Design review: a minibinder for a limonene-1,2-epoxide hydrolase domain

The target is a limonene-1,2-epoxide hydrolase domain-containing protein from Actinomycetota.

Target sequence: MSANDPLRTVLDFFRAFEGNDVEEAIKFVADDLEYVNVPLGFDAGTVIGPEGMRAVLGPAFAGVSRNEFIVRTTATNGDTVFVERLDRHRLANGWAELPVNGVFTVRDGKITQWRDYFDMNVFVTQMAASA

Starting binder sequence: MEEIFKELSEAIKKGDKAKILELKTQFAKEYPELSLAFTFLVQLVQKDAKNDEDVEKLMKEVKEFLKKAEKKQ

A model of the two together, with the target as the first chain:
């Protein structure tokens, strides 16, 4: 796996994110990143760039002591990376687990597109149970 | 929690993005264990609400959901 492999970039991004330190993960994204949580809609759910990630994910993870991103299946088509994974967030009463399909575009070693597809009902139920 | 949701509903109706961010940050400090759910549920209200009355209805549902989650802690 080469240093310029889009898949390697995405996997390194997840590893940087496991410490619940948005600043380490931001190093892997482009200034023009579009990050979308698809169940939240493209308009309201679109997060732009490192500043957008910081503004949304910093507060969101305030109660999370550890993130785990368990990669199951991947596929790559040129600059586009598909990642089937299980996201695990450690909260006060346990792990919130969310199956996610992510689609990424990587350009010049930086993520420019990040779209997460997941079941919103599963998300809400897991957060409530583990809080 | 009541005051944050009151202010947040007004900020959403006005489209005051700076105030919404401020209130999300305040919520994260006061209720860190609920903040992941809160962030995404409020964003869903911003996506789904069609008018001011809808904002009030949906935000009430979010508040009641989070209060139940808080009680189970």
């Amino acid at each position: 796996m080469s240093a310029n492999d889009p898949l390697r970039t995405v996997l390194d991004f997840f590893r940087a994110f496991e410490g619940n330190d948005v600043e380490e993960a931001i190093k892997f994204v482009a200034d023009d990143l579009e990050y979308v949580n698809v169940p939240l809609g493209f308009d309201a759910g679109t997060v732009i760039g490192p500043e957008g990630m910081r503004a949304v994910l910093g507060p969101a993870f305030a109660g999370v002591s550890r993130n785990e991103f368990i990669v199951r299946t991947t596929a790559t088509n040129g600059d586009t990376v598909f990642v089937e994974r299980l996201d695990r967030h450690r909260l006060a009463n346990g792990w919130a687990e969310l199956p996610v399909n992510g689609v990424f575009t990587v350009r010049d070693g930086k993520i420019t597109q990040w779209r997460d597809y997941f079941d919103m009902n599963v998300f809400v139920t897991q957060m409530a149970a583990s809080a | 929690m009541e005051e944050i949701f009151k202010e947040l509903s007004e900020a959403i109706k006005k489209g005051d993005k700076a105030k919404i961010l401020e209130l999300k940050t305040q919520f994260a400090k006061e209720y860190p264990e609920l903040s992941l759910a809160f962030t995404f549920l409020v964003q869903l209200v911003q996506k789904d609400a069609k008018n001011d009355e809808d904002v009030e209805k949906l935000m009430k549902e979010v508040k009641e959901f989070l209060k139940k989650a808080e009680k189970k802690q």

All structures and binding outcomes here are computed predictions, not measurements.

Step 1. E33N and L36M, both in the binder's third helix, are predicted to improve binding over the starting design. Asn33 keeps the glutamate's hydrogen bond to the backbone of target Ala92 but leaves Gly63. Met36, like the leucine, lies against target Ala60, Phe61, His89, Phe123 and Met127. Binder Phe40 and Leu44 lose contact with target Phe118 and Met120, respectively. The contacts do not explain the gain, though a flexible methionine may fit its largely nonpolar pocket more comfortably. This variant becomes the reference, the design on which further changes are made.

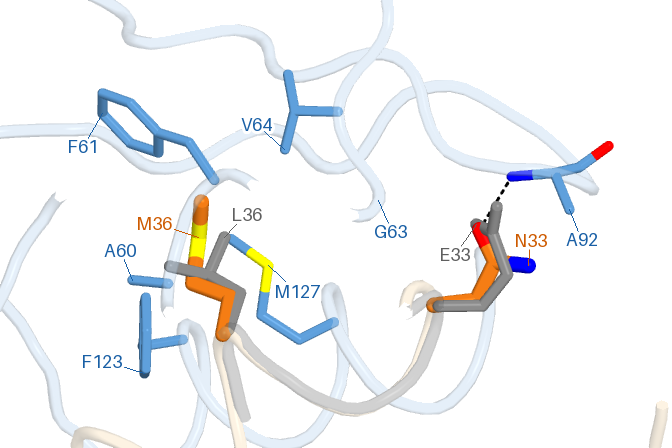
L36M and E33N beside target Ala60, Phe61, Ala92, Phe123 and Met127, with old side chains in gray, new ones in orange and target residues in blue. These views use one predicted model apiece and draw its polar contacts as dashes; the text follows the consensus of the predictions, so the two can differ.

Step 2. With P32A and Q73L, computed binding goes down. At the start of the third helix, Ala32 retains the proline's contact with target Ala62 and its backbone hydrogen bond with Gly63. At the binder's C-terminus, Leu73 meets target Ala131 just as the glutamine does. These unchanged contacts offer no explanation; proline's rigidity may help shape the helix start. Neither change is kept.

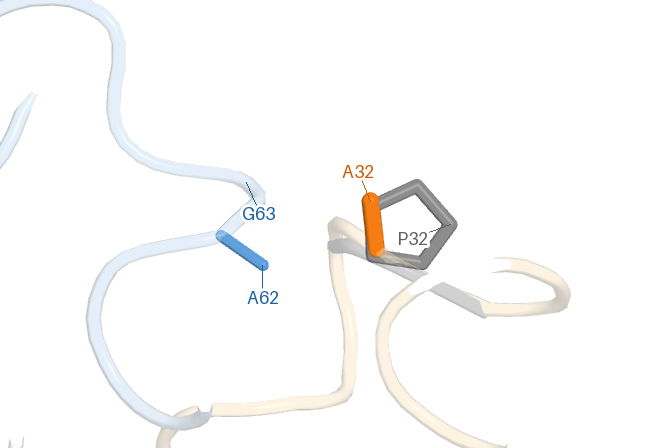
P32A next to target Ala62 and Gly63.

Step 3. A28P and K47Y are predicted to weaken binding. In the second helix, Pro28 adds target Ala62 to the alanine's contact with Pro59, and nearby binder Ser35 switches its hydrogen bonding from the backbone of target Pro59 to Ala60 and Gly63. In the third helix, Tyr47 touches target Ala44, giving up the lysine's contacts with Leu40 and Gly41. That loss, or helix distortion by proline, could be responsible. The reference stands.

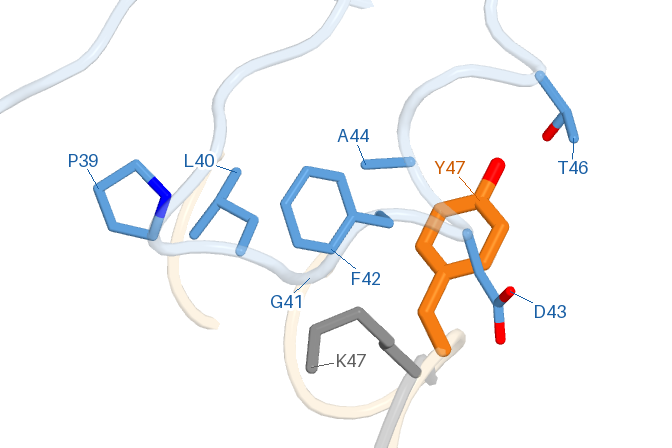
K47Y alongside target Pro39, Leu40, Gly41, Asp43 and Ala44.

Step 4. M36E and L41I, both in the third helix, send computed binding sharply down. The binder can no longer be placed reliably, so its new contacts are unknown. In the reference, Met36 sits among target Phe61, His89, Phe123 and Met127, and Leu41 rests against target Val124. Burying a carboxylate in the methionine's pocket is the likelier problem, although isoleucine may contribute. Both changes are dropped.

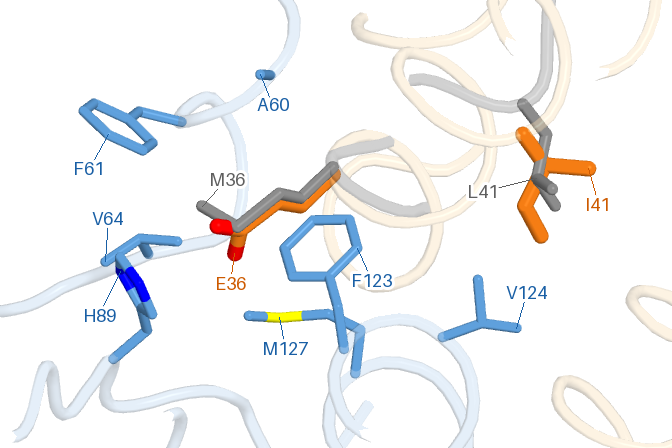
M36E and L41I with target Phe61, His89, Phe123, Val124 and Met127.

Step 5. N33T with F65Y is predicted to impair binding severely, and the docking becomes uncertain. The reference's Asn33 hydrogen-bonds to the backbone of target Ala92, while its Phe65, in the fourth helix, covers target Val124 and Ala128. Threonine may fail to reproduce that bond, and tyrosine may bring an unpartnered hydroxyl onto a nonpolar patch. The effects cannot be separated, and the reference is unchanged.

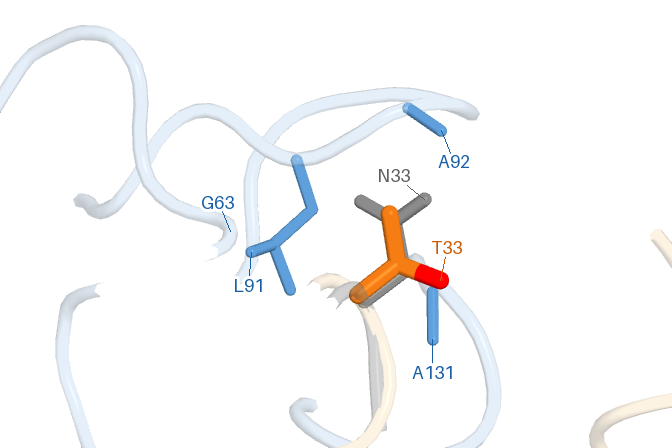
N33T near target Gly63, Leu91, Ala92 and Ala131.

Step 6. L41W alone is predicted to weaken binding. Tryptophan at this third-helix position touches target Val124, as leucine does, and finds no additional partner. The contacts do not show why it fares worse, but the large indole may crowd a space that leucine already fills adequately. The binder keeps Leu41.

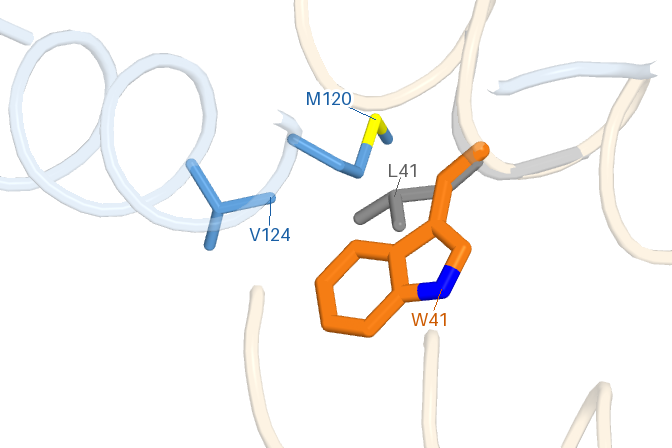
L41W beside target Met120 and Val124.

Step 7. Computed binding falls steeply with F40M and Q73Y, and no dependable model of the complex emerges. In the reference, Phe40 projects from the third helix toward target Asn37, Leu40 and Phe123, whereas the terminal Gln73 reaches only target Ala131. Losing a central aromatic ring seems more costly than altering the chain end, though the pairing leaves this an inference. Neither change goes forward.

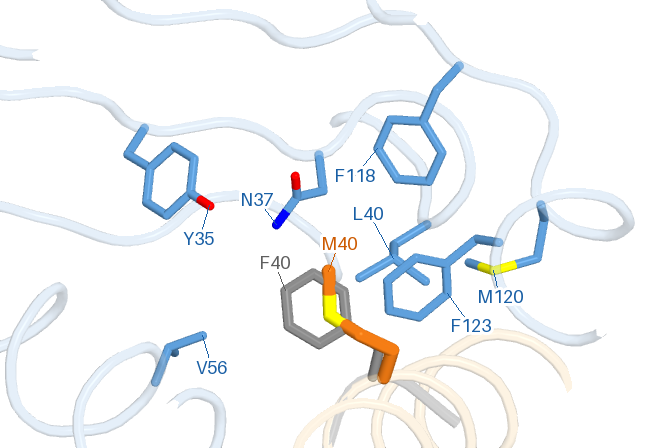
F40M among target Tyr35, Asn37, Leu40, Phe118 and Phe123.

Step 8. N33H and F40T are predicted to impair binding, with the binder's position left in doubt. Threonine is much shorter than phenylalanine and probably cannot fill the space between target Asn37, Leu40 and Phe123. Histidine may also disturb the hydrogen bond from binder Asn33 to the backbone of target Ala92. The reference retains Asn33 and Phe40.

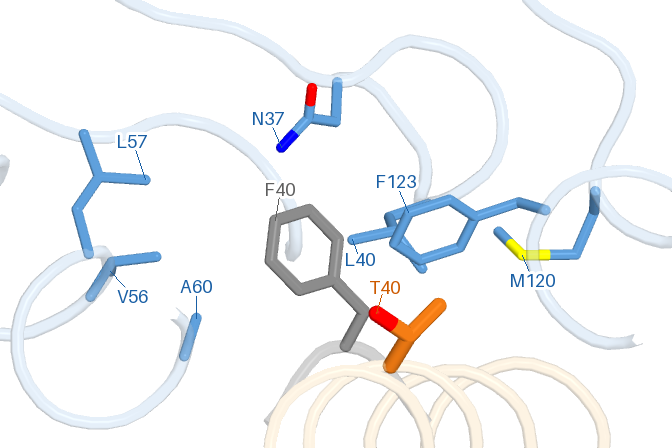
F40T with target Asn37, Leu40, Val56 and Phe123.

Step 9. A large drop in computed binding follows A28I and L34P, and the modelled complex is too uncertain to read. In the reference, Ala28 sits against target Pro59, and Leu34 only grazes target Ala131. Little direct contact is at stake at position 34, but proline lacks a backbone amide hydrogen and could distort the third helix close to binder Met36. Isoleucine may also be too bulky at position 28. Both are discarded.

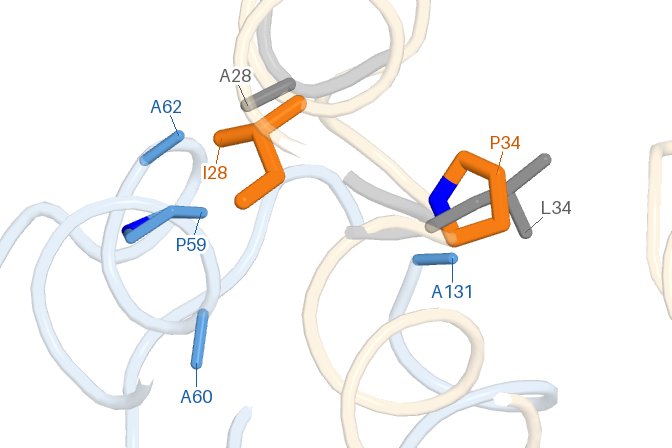
A28I and L34P overlaid on the earlier design's pose, with target Pro59, Ala60, Ala62 and Ala131.

Step 10. L34F and S35V, neighbors in the third helix, are predicted to weaken binding greatly. No trustworthy arrangement is found for this variant. Valine cannot make the side-chain hydrogen bond that Ser35 offers to the backbone of target Pro59, and its branched shape may not fit so near the target. Phenylalanine replaces a leucine that makes only glancing contact with target Ala131, and its role is unclear. The reference stays.

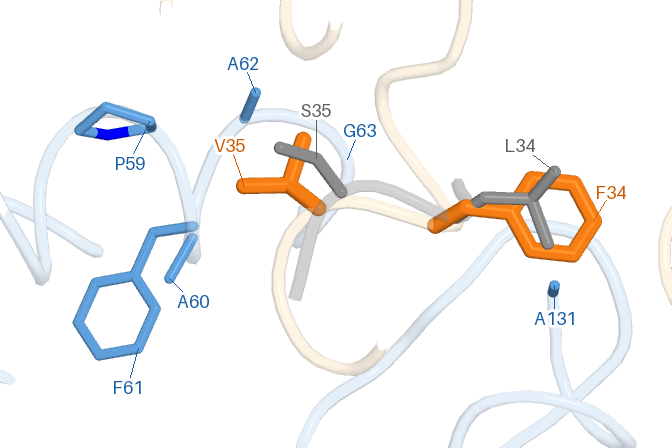
S35V and L34F superimposed on the earlier design's pose, near target Pro59, Ala60, Gly63 and Ala131.

Step 11. T39V by itself is predicted to strengthen binding. In the middle of the third helix, Thr39 contacts target Val56 and Ala60; Val39 instead meets target Pro59 and Ala60, and binder Phe40 regains target Phe118. Valine has nearly threonine's shape with a methyl in place of the hydroxyl, which plausibly suits these nonpolar neighbors. The change enters the reference.

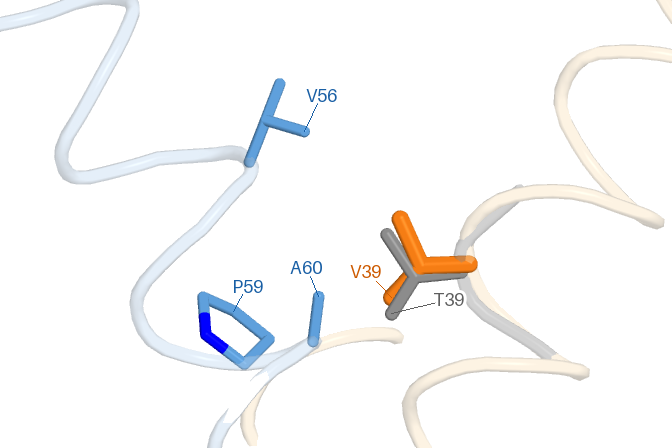
T39V next to target Val56, Pro59 and Ala60.

Step 12. With L34M and F40H, computed binding goes far down and the binding mode is unresolved. The reference's Phe40 is surrounded by target Asn37, Leu40, Phe118 and Phe123. Histidine keeps a ring, but a smaller and more polar one that probably suits this mostly hydrophobic site poorly. Binder Leu34 is peripheral, just brushing target Ala131, yet its replacement could also matter. Neither change is adopted.

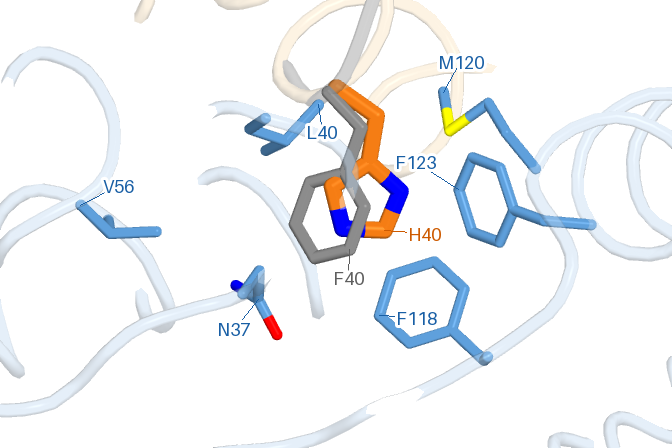
F40H placed on the earlier design's pose, among target Asn37, Leu40, Phe118 and Phe123.

Step 13. L21V and M36R are predicted to impair binding heavily, leaving no reliable contacts to inspect. Arginine would carry a long, charged side chain into the pocket of target Phe61, His89, Phe123 and Met127. Together with the glutamate variant, this suggests that the pocket disfavors either charge, although neither is tested alone. In the second helix, valine may also fall short of Leu21's contact with target Ala55. The reference is retained.

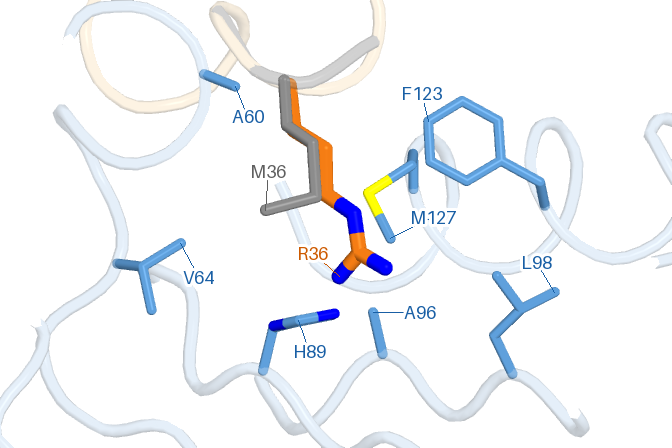
M36R overlaid on the earlier design's pose, with target Ala60, Val64, His89, Phe123 and Met127.

Step 14. K24F and S35G send computed binding sharply up. In the second helix, Lys24 hardly reaches target Pro59, whereas Phe24 lies against it, a commonly favorable pairing of aromatic and proline rings. Gly35 gives up the serine's hydrogen bond and only skims target Pro59 and Ala60. Elsewhere, binder Lys17 gains a salt bridge with target Asp43, and binder Gln46 and Lys47 reach target Ala44 and Pro39. Binder Met36, Phe40 and Ala69 lose their packing with target Ala60, Asn37 and Ala128, respectively. The binder seems to resettle, perhaps helped by the room glycine leaves, but neither change can take sole credit. Both join the reference.

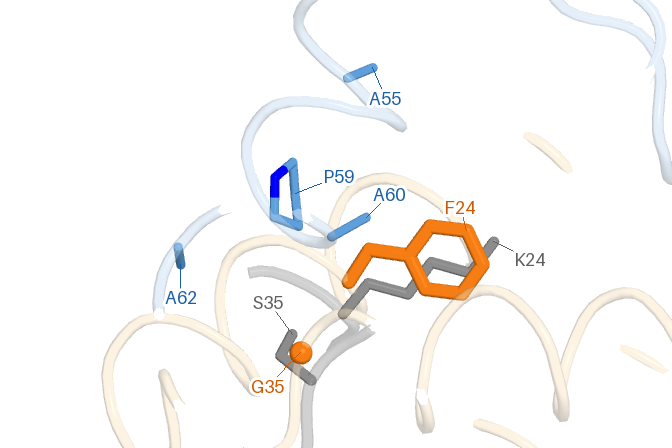
S35G and K24F beside target Ala55, Pro59, Ala60 and Ala62.

Step 15. A69D and K72Y, in the fourth helix, are predicted to weaken binding. Lys72 hydrogen-bonds to the backbone of target Ala128 and Ala129, while Tyr72 finds no consistent partner. Position 69 stays marginal, with alanine grazing target Ala131 and aspartate grazing Ala128. Losing the lysine's bonds is a plausible cause, and a negative charge near the end of a target helix may add to it. Both changes are set aside.

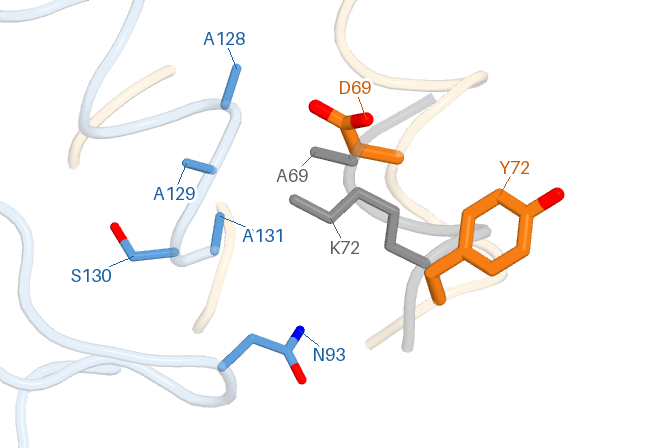
K72Y and A69D near target Asn93, Ala128, Ala129 and Ala131.

Step 16. F40Y and A69M are predicted to improve binding. Tyr40 preserves the phenylalanine's contacts with target Leu40 and Phe123, adds Phe118 and hydrogen-bonds to Asn37. Met69 extends across target Met127, Ala128 and Ala131, a surface the alanine scarcely reaches, while binder Phe65 loses contact with target Met127. Either the partnered hydroxyl or the added nonpolar coverage could account for the gain. The variant becomes the reference.

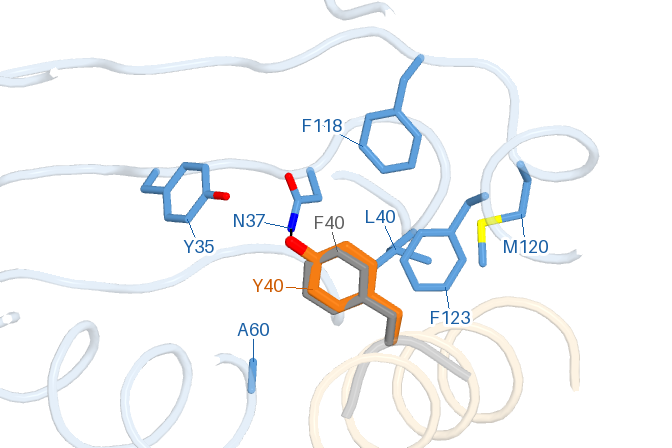
F40Y among target Tyr35, Asn37, Leu40, Phe118 and Phe123.

The best design overall comes from step 16 and carries K24F, E33N, S35G, L36M, T39V, F40Y and A69M. Its computed binding is far better than the starting design's, and its interface is modelled with confidence.

Final binder sequence: MEEIFKELSEAIKKGDKAKILELFTQFAKEYPNLGMAFVYLVQLVQKDAKNDEDVEKLMKEVKEFLKKMEKKQ

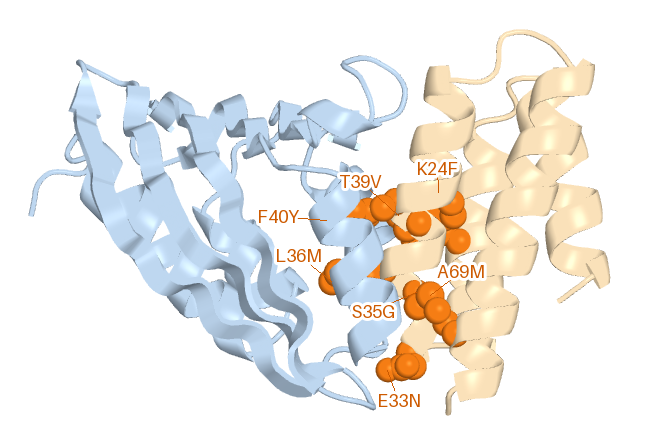
The whole final complex, with the target in pale blue, the binder in pale orange and side chains that differ from the start as orange spheres.

Against this target, the predictions favor a helix with a mostly nonpolar face centered on binder positions 36 and 40. Position 36 suits an uncharged, hydrophobic side chain such as methionine, set among target Phe61, His89, Phe123 and Met127. Position 40 suits phenylalanine or tyrosine against target Leu40, Phe118 and Phe123, with tyrosine also able to bond to target Asn37. Around target Pro59 and Ala60, the favored binder combination is an aromatic ring at 24, small residues at 28 and 35, and valine at 39, the only improvement isolated as a single change.

Toward the edges, the predictions favor nonpolar cover from binder Phe65 and Met69 along the target helix bearing Val124, Met127 and Ala128. They also favor polar groups with definite partners: binder Lys17 with target Asp43, and binder Asn33 and Gln43 with the backbones of target Ala92 and Ala44. Tryptophan at binder position 41 is disfavored on its own. On the less direct evidence of paired changes, the predictions also argue against charge at 36, smaller or nonaromatic side chains at 40, valine at 35, new prolines in the contacting helices, and tyrosine in place of binder Lys47, Phe65 or Lys72.